# Designing a nanobody against ribosomal RNA small subunit methyltransferase G

The target was ribosomal RNA small subunit methyltransferase G from Desulfovibrionaceae.

Target sequence: MARPAKPAEEPQVEALCCELGFRLPPAAVTGLTVYLNMLQKWSAVMNLVGPRTWQPMVRTLIVDSLHLDRFLRDAVPQCGPQIWDFGAGAGLPGIPLRMVWQHGEYHMVDVREKRTMFMQMVLARHPLSGTFVHRARVEDFMADRAPADMLVSRAFMPWPELLSLLEGRIRQGGHVIVLANEPAPDHDRPDAAHGRPLPSGWDLTAQYVYEVEGSARYFWALSSKKAPS

Starting nanobody, numbered sequentially like the target rather than by an antibody scheme: QVQLVESGGGLVQPGRSLRLSCAASGYISIFAKRAWYRQAPGKQRELVASIFSDGSAKYADSVKGRFTISRDNGKNTVYLQMNSLKPEDTAVYYCNVGSRDYWGQGTQVTVSS

All structures and binding outcomes here came from computer predictions, and none was measured.

## The target's loop and the neighboring strand

The first candidate carried K58N in CDR2, and computed binding stayed about the same. The binder's K58 had sat near the target's R189, positive charge beside positive charge. Neutral asparagine removed that pairing and rested against the target's D188 and R189, while binder residues K33 and S50 gained a salt bridge and a hydrogen bond, respectively, to D188. The binder's R100, however, lost contact with the target's H187. The mutation was not kept.

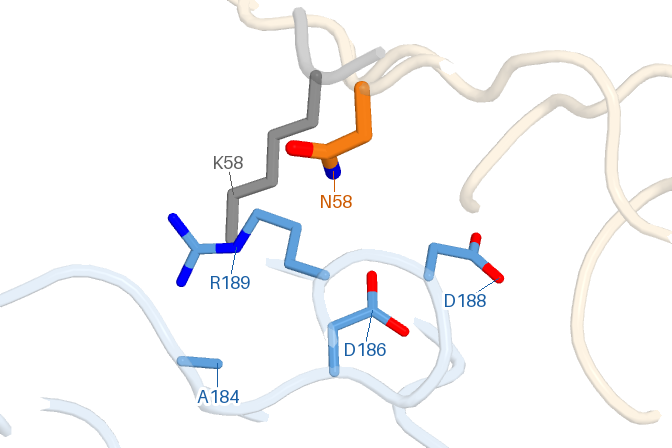
K58N with the old side chain in gray, the new one in orange, and target residues A184, D186, D188 and R189 in blue. In every panel, a dashed line is a polar contact in that particular model; the text counts only contacts that most of the models share.

With G98R in CDR3, computed binding went up sharply. Glycine had only grazed the target's L204 and T205, whereas arginine lay against T205 and hydrogen-bonded to the backbone of the target's A75. The binder's S99 also gained a hydrogen bond to the target's D203, and its R100 traded contact with the target's H187 for K225. The long side chain probably filled unused space and helped seat the loop. This became the best design so far, and later candidates inherited R98.

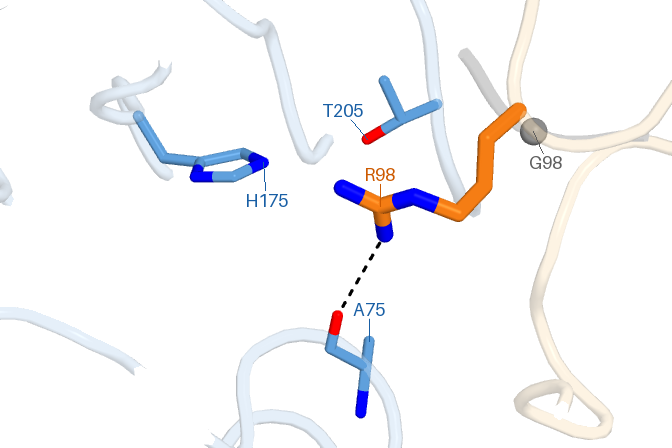
G98R with target residues A75, H175 and T205.

Combining A57T and K58N in CDR2 left predicted binding essentially unchanged. Neither residue at binder position 57 made lasting contact with the target. N58 hydrogen-bonded to the backbone of the target's D188 and stayed against R189, but relieving the like-charge pairing again brought no clear benefit. Both mutations were dropped.

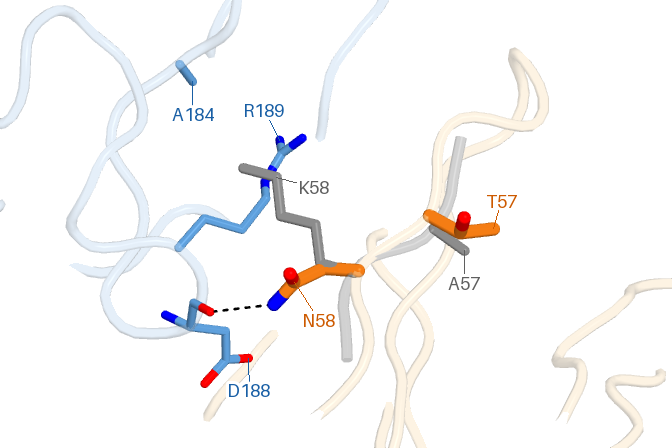
K58N and A57T with target residues A184, D188 and R189.

## CDR3 and the target's D203

The R100S candidate was predicted to bind far more weakly. In the best design so far, this CDR3 arginine formed a salt bridge with the target's D203, hydrogen-bonded to the backbone of S200 and leaned on K225. The variant could not be placed reliably on the target, so its contacts were unknown, but serine has neither the charge nor the reach to do the same job.

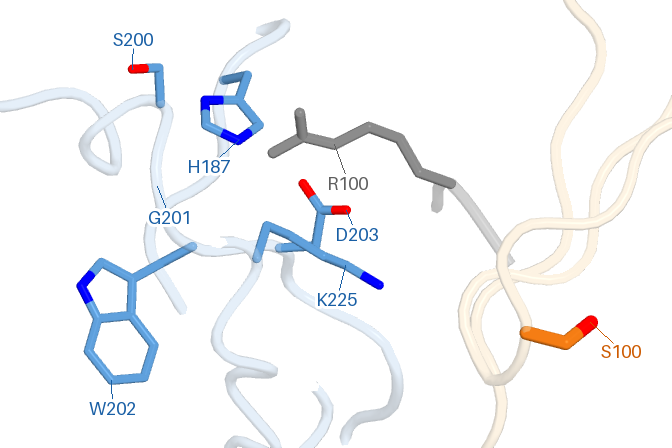
R100S, laid onto the earlier design's pose, with target residues including S200, D203 and K225.

Next door, S99L sent computed binding steeply down. The binder's serine had nestled against the target's D203 and hydrogen-bonded to it. No dependable complex emerged with leucine, which has no hydroxyl and would presumably put greasy bulk beside a charged group.

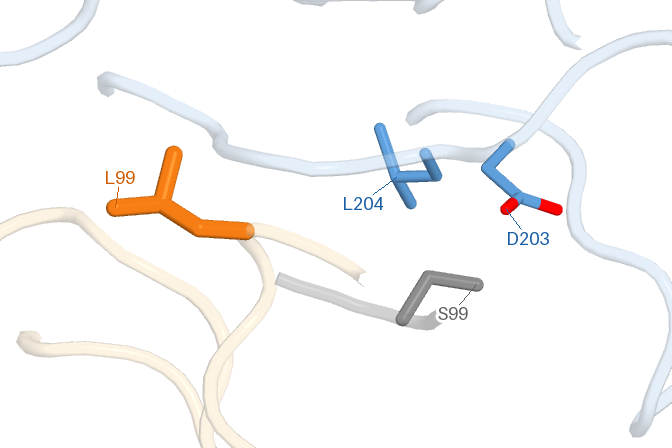
S99L, laid onto the earlier design's pose, with target residues D203 and L204.

A candidate pairing F31W in CDR1 with S99Y was predicted to bind much more weakly. The binder's F31 had lain against the target's F71, D74 and Y208, with its backbone hydrogen-bonded to that of Q207. Both mutations added bulk at occupied sites, but without a trustworthy model of the complex, the loss could not be divided between them.

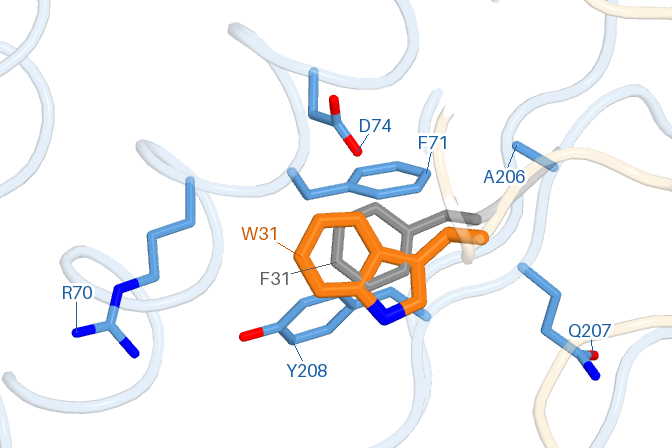
F31W with target residues including F71, D74, Q207 and Y208.

## CDR1 and the target helix

S29T in CDR1 caused a large drop in computed binding. Threonine kept serine's hydrogen bond to the target's D74 and its contact with D74 and A75. However, the backbone of the binder's I30 lost its hydrogen bond to D74, while the binder's R100 gained one to the target's H187. The extra methyl group may have nudged CDR1 out of position, although these contacts hardly accounted for so large an effect.

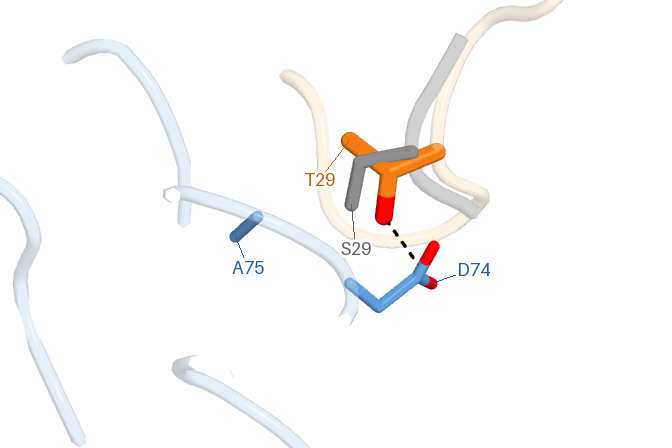
S29T with target residues D74 and A75.

When I30L and F31S were made together, computed binding fell a long way, and the binder's placement became uncertain. Its I30 had engaged the target's D74 through the backbone, which leucine could in principle also do. Serine removed the ring that had met the target's F71 and Y208, making it the likelier cause, though this candidate did not separate the two.

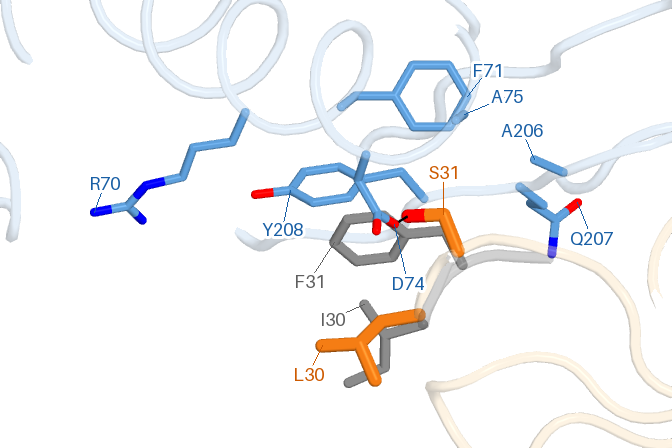
F31S and I30L with target residues including F71, D74, A75 and Y208.

Y27G in CDR1 with S53Y in CDR2 gave far weaker predicted binding. The binder's Y27 had hydrogen-bonded to the target's D74, including its backbone, and rested against P77, while the binder's S53 had only brushed the target's Q207. Glycine gave up a well-connected side chain, and tyrosine added bulk at the margin. No reliable structure showed which mattered more.

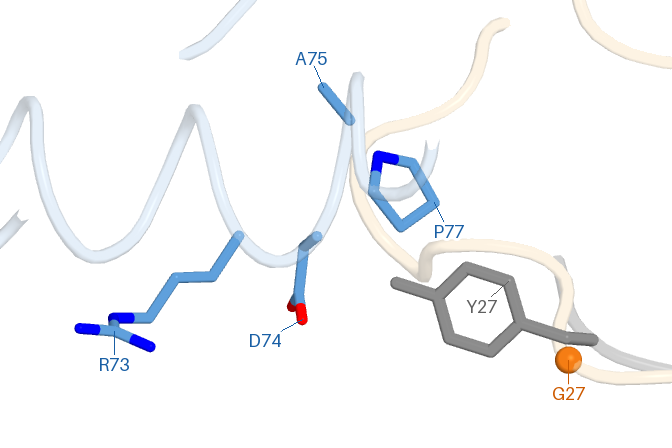
Y27G with target residues R73, D74, A75 and P77.

## Along the target strand from D203 to V209

Computed binding went down heavily for F52M in CDR2 combined with S99D, and the complex could not be modelled convincingly. The binder's F52 had covered the target's L204, A206 and Q207, where flexible methionine might fit less well than a flat ring. Aspartate at binder position 99 would have brought a negative charge up to the target's D203. Either could have contributed.

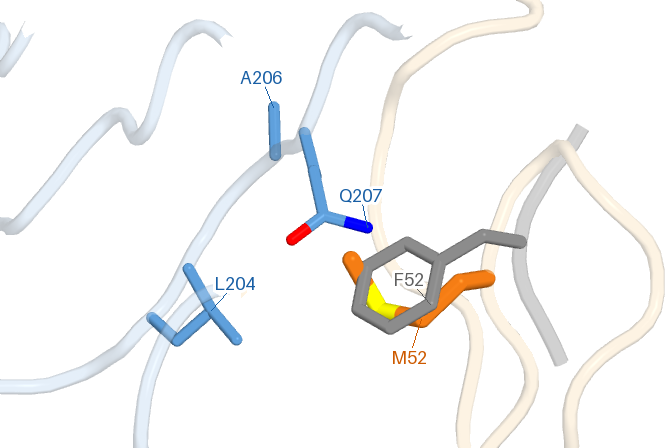
F52M with target residues L204, A206 and Q207.

The candidate with F31Y and R98K was predicted to bind much more weakly. The binder's Y31 preserved the contacts of phenylalanine. Its K98 still touched the target's T205 but lacked arginine's hydrogen bond to A75. The binder's R100 also lost its bond to the target's S200, and its D101 lost a salt bridge with the target's K225. With the losses clustered in CDR3, suspicion fell on the shorter lysine, although neither mutation was tested alone.

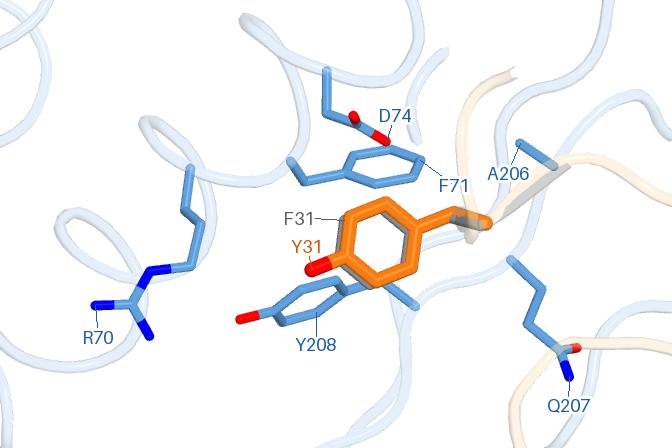
F31Y with target residues including F71, D74, Q207 and Y208.

S99I lowered computed binding greatly and left no credible binding arrangement. Like leucine, isoleucine could not replace the binder serine's hydrogen bond to the target's D203. Together with the tyrosine and aspartate variants, this suggested a need for a small, uncharged, polar side chain.

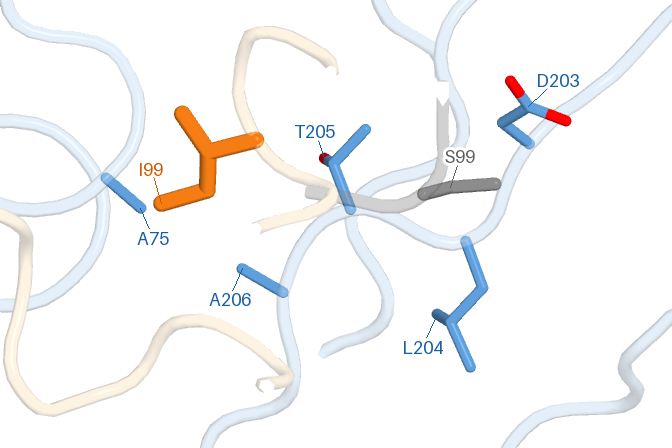
S99I, laid onto the earlier design's pose, with target residues including D203, L204 and T205.

With F31Q, the binder was predicted to bind far more weakly, and its position on the target was unresolved. Glutamine is polar and flexible, so it was probably a poor substitute for a ring lying against the target's aromatic F71 and Y208.

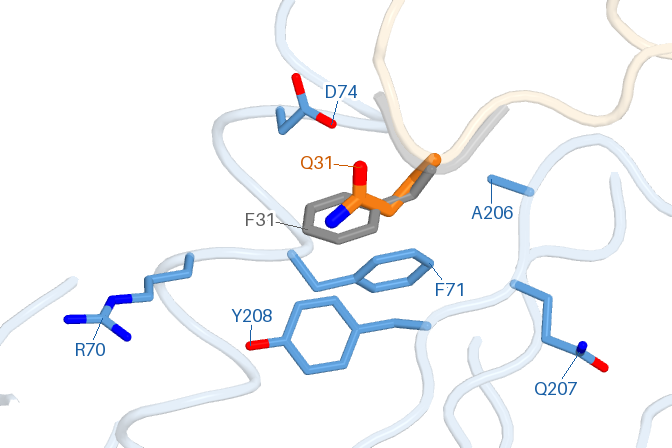
F31Q with target residues including F71, D74, Q207 and Y208.

On its own, F31W also brought computed binding down sharply. Tryptophan retained the contacts with the target's F71, D74, Q207 and Y208, but CDR3 changed. The binder's S99 switched its hydrogen bond from the target's D203 to the backbone of L204. Its R100 lost the bond to the target's S200 and sat close to the like-charged K225, while its D101 lost the salt bridge to that lysine. The double ring may have shifted the whole binder enough to disturb these distant contacts.

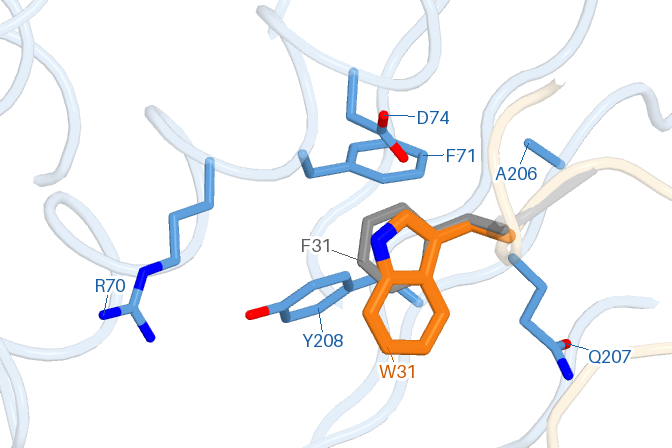
F31W with target residues including F71, D74, Q207 and Y208.

## CDR1 and CDR2 across the helix and strand

Y27G together with D54E produced a large fall in computed binding, with no dependable model of the complex. Glycine again removed the tyrosine that had met the target's D74 and P77. In CDR2, glutamate lengthened an acidic side chain that had touched the target's V209. Two steep declines involving Y27G pointed toward the tyrosine, though it was never changed alone.

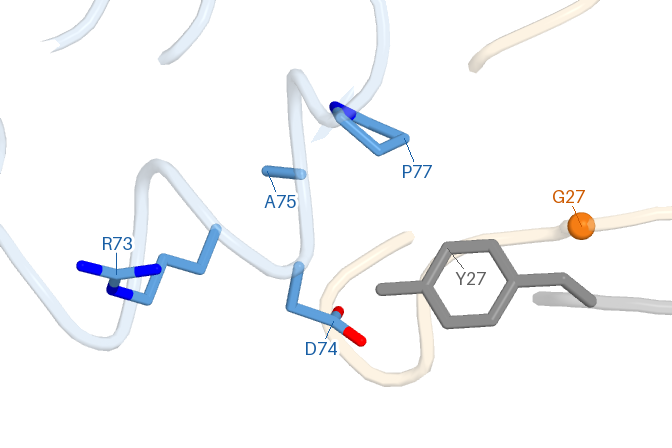
Y27G with target residues R73, D74, A75 and P77.

The S29F and F52V candidate was predicted to bind much more weakly and could not be positioned with any certainty. Phenylalanine replaced the small hydroxyl side chain that had bonded to the target's D74, while valine offered less surface to the target's L204, A206 and Q207. Crowding at the first site and a gap at the second were both plausible.

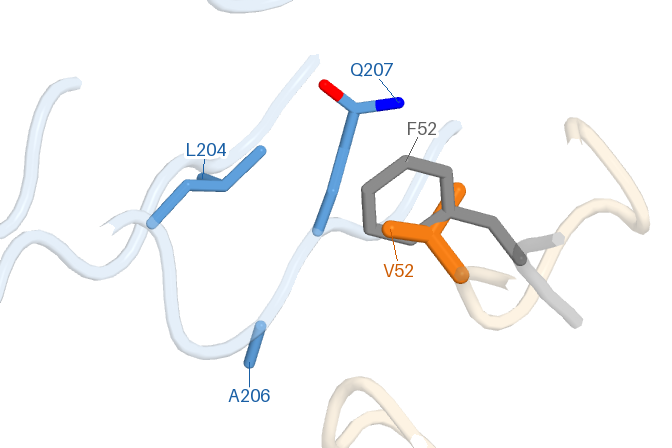
F52V with target residues L204, A206 and Q207.

The candidate combining I30F and F31Y in CDR1 was predicted to bind more tightly. The binder's F30 kept the backbone hydrogen bond to the target's D74. Its Y31 still lay against the target's F71, D74 and Y208 and paired with the backbone of Q207. These unchanged contacts did not explain the gain, and neither mutation could be credited separately. The result did show that tyrosine could be accommodated, adding to the suspicion that R98K had caused the earlier drop. Both mutations were kept.

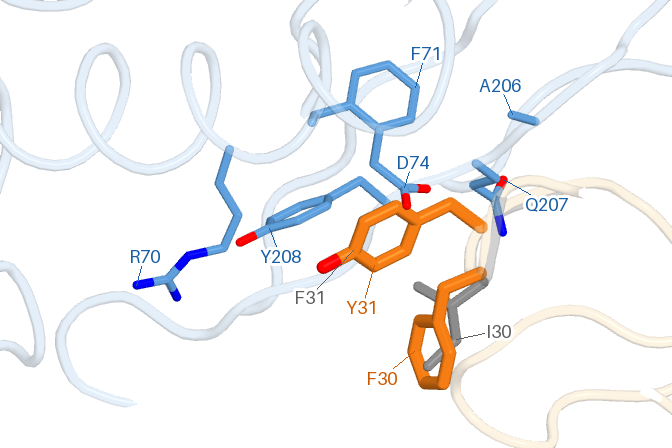
F31Y and I30F with target residues including F71, D74, A75 and Y208.

## What the target wants from a binder

The best design overall carried I30F, F31Y and G98R, and it was predicted to bind far more tightly than the starting nanobody.

Final sequence: QVQLVESGGGLVQPGRSLRLSCAASGYISFYAKRAWYRQAPGKQRELVASIFSDGSAKYADSVKGRFTISRDNGKNTVYLQMNSLKPEDTAVYYCNVRSRDYWGQGTQVTVSS

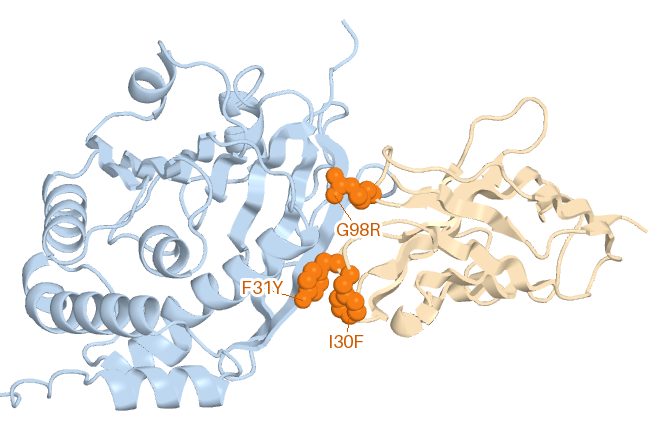
The final complex, with the target in pale blue, the binder in pale orange and the side chains that differ from the start as orange spheres.

At the target's helix, the predictions favored hydrogen bonds to D74 from the binder's Y27, S29 and residue 30 backbone. Against the target's F71 and Y208, they favored a single aromatic ring at binder position 31, either phenylalanine or tyrosine, the latter alongside F30.

Along the target's strand, the favored designs kept backbone hydrogen bonds from binder residues 31 and 33 to Q207 and T205. They also kept the binder's F52 over the target's L204 and Q207, although that ring was only ever replaced alongside another mutation. The binder's K33 formed a salt bridge with the target's D186 but was never varied.

In CDR3, the predictions favored arginine at 98 against the target's T205, though its bond to A75 was absent from the final model. They also favored a small hydroxyl side chain at 99 and a long, positive one at 100, both engaging the target's D203.

The changes to avoid, by these predictions, were hydrophobic side chains at binder position 99, serine at 100, glutamine or tryptophan at 31, even the modest step to threonine at 29, and probably lysine at 98 or glycine at 27. The mutations tried at 57 and 58 made little computed difference.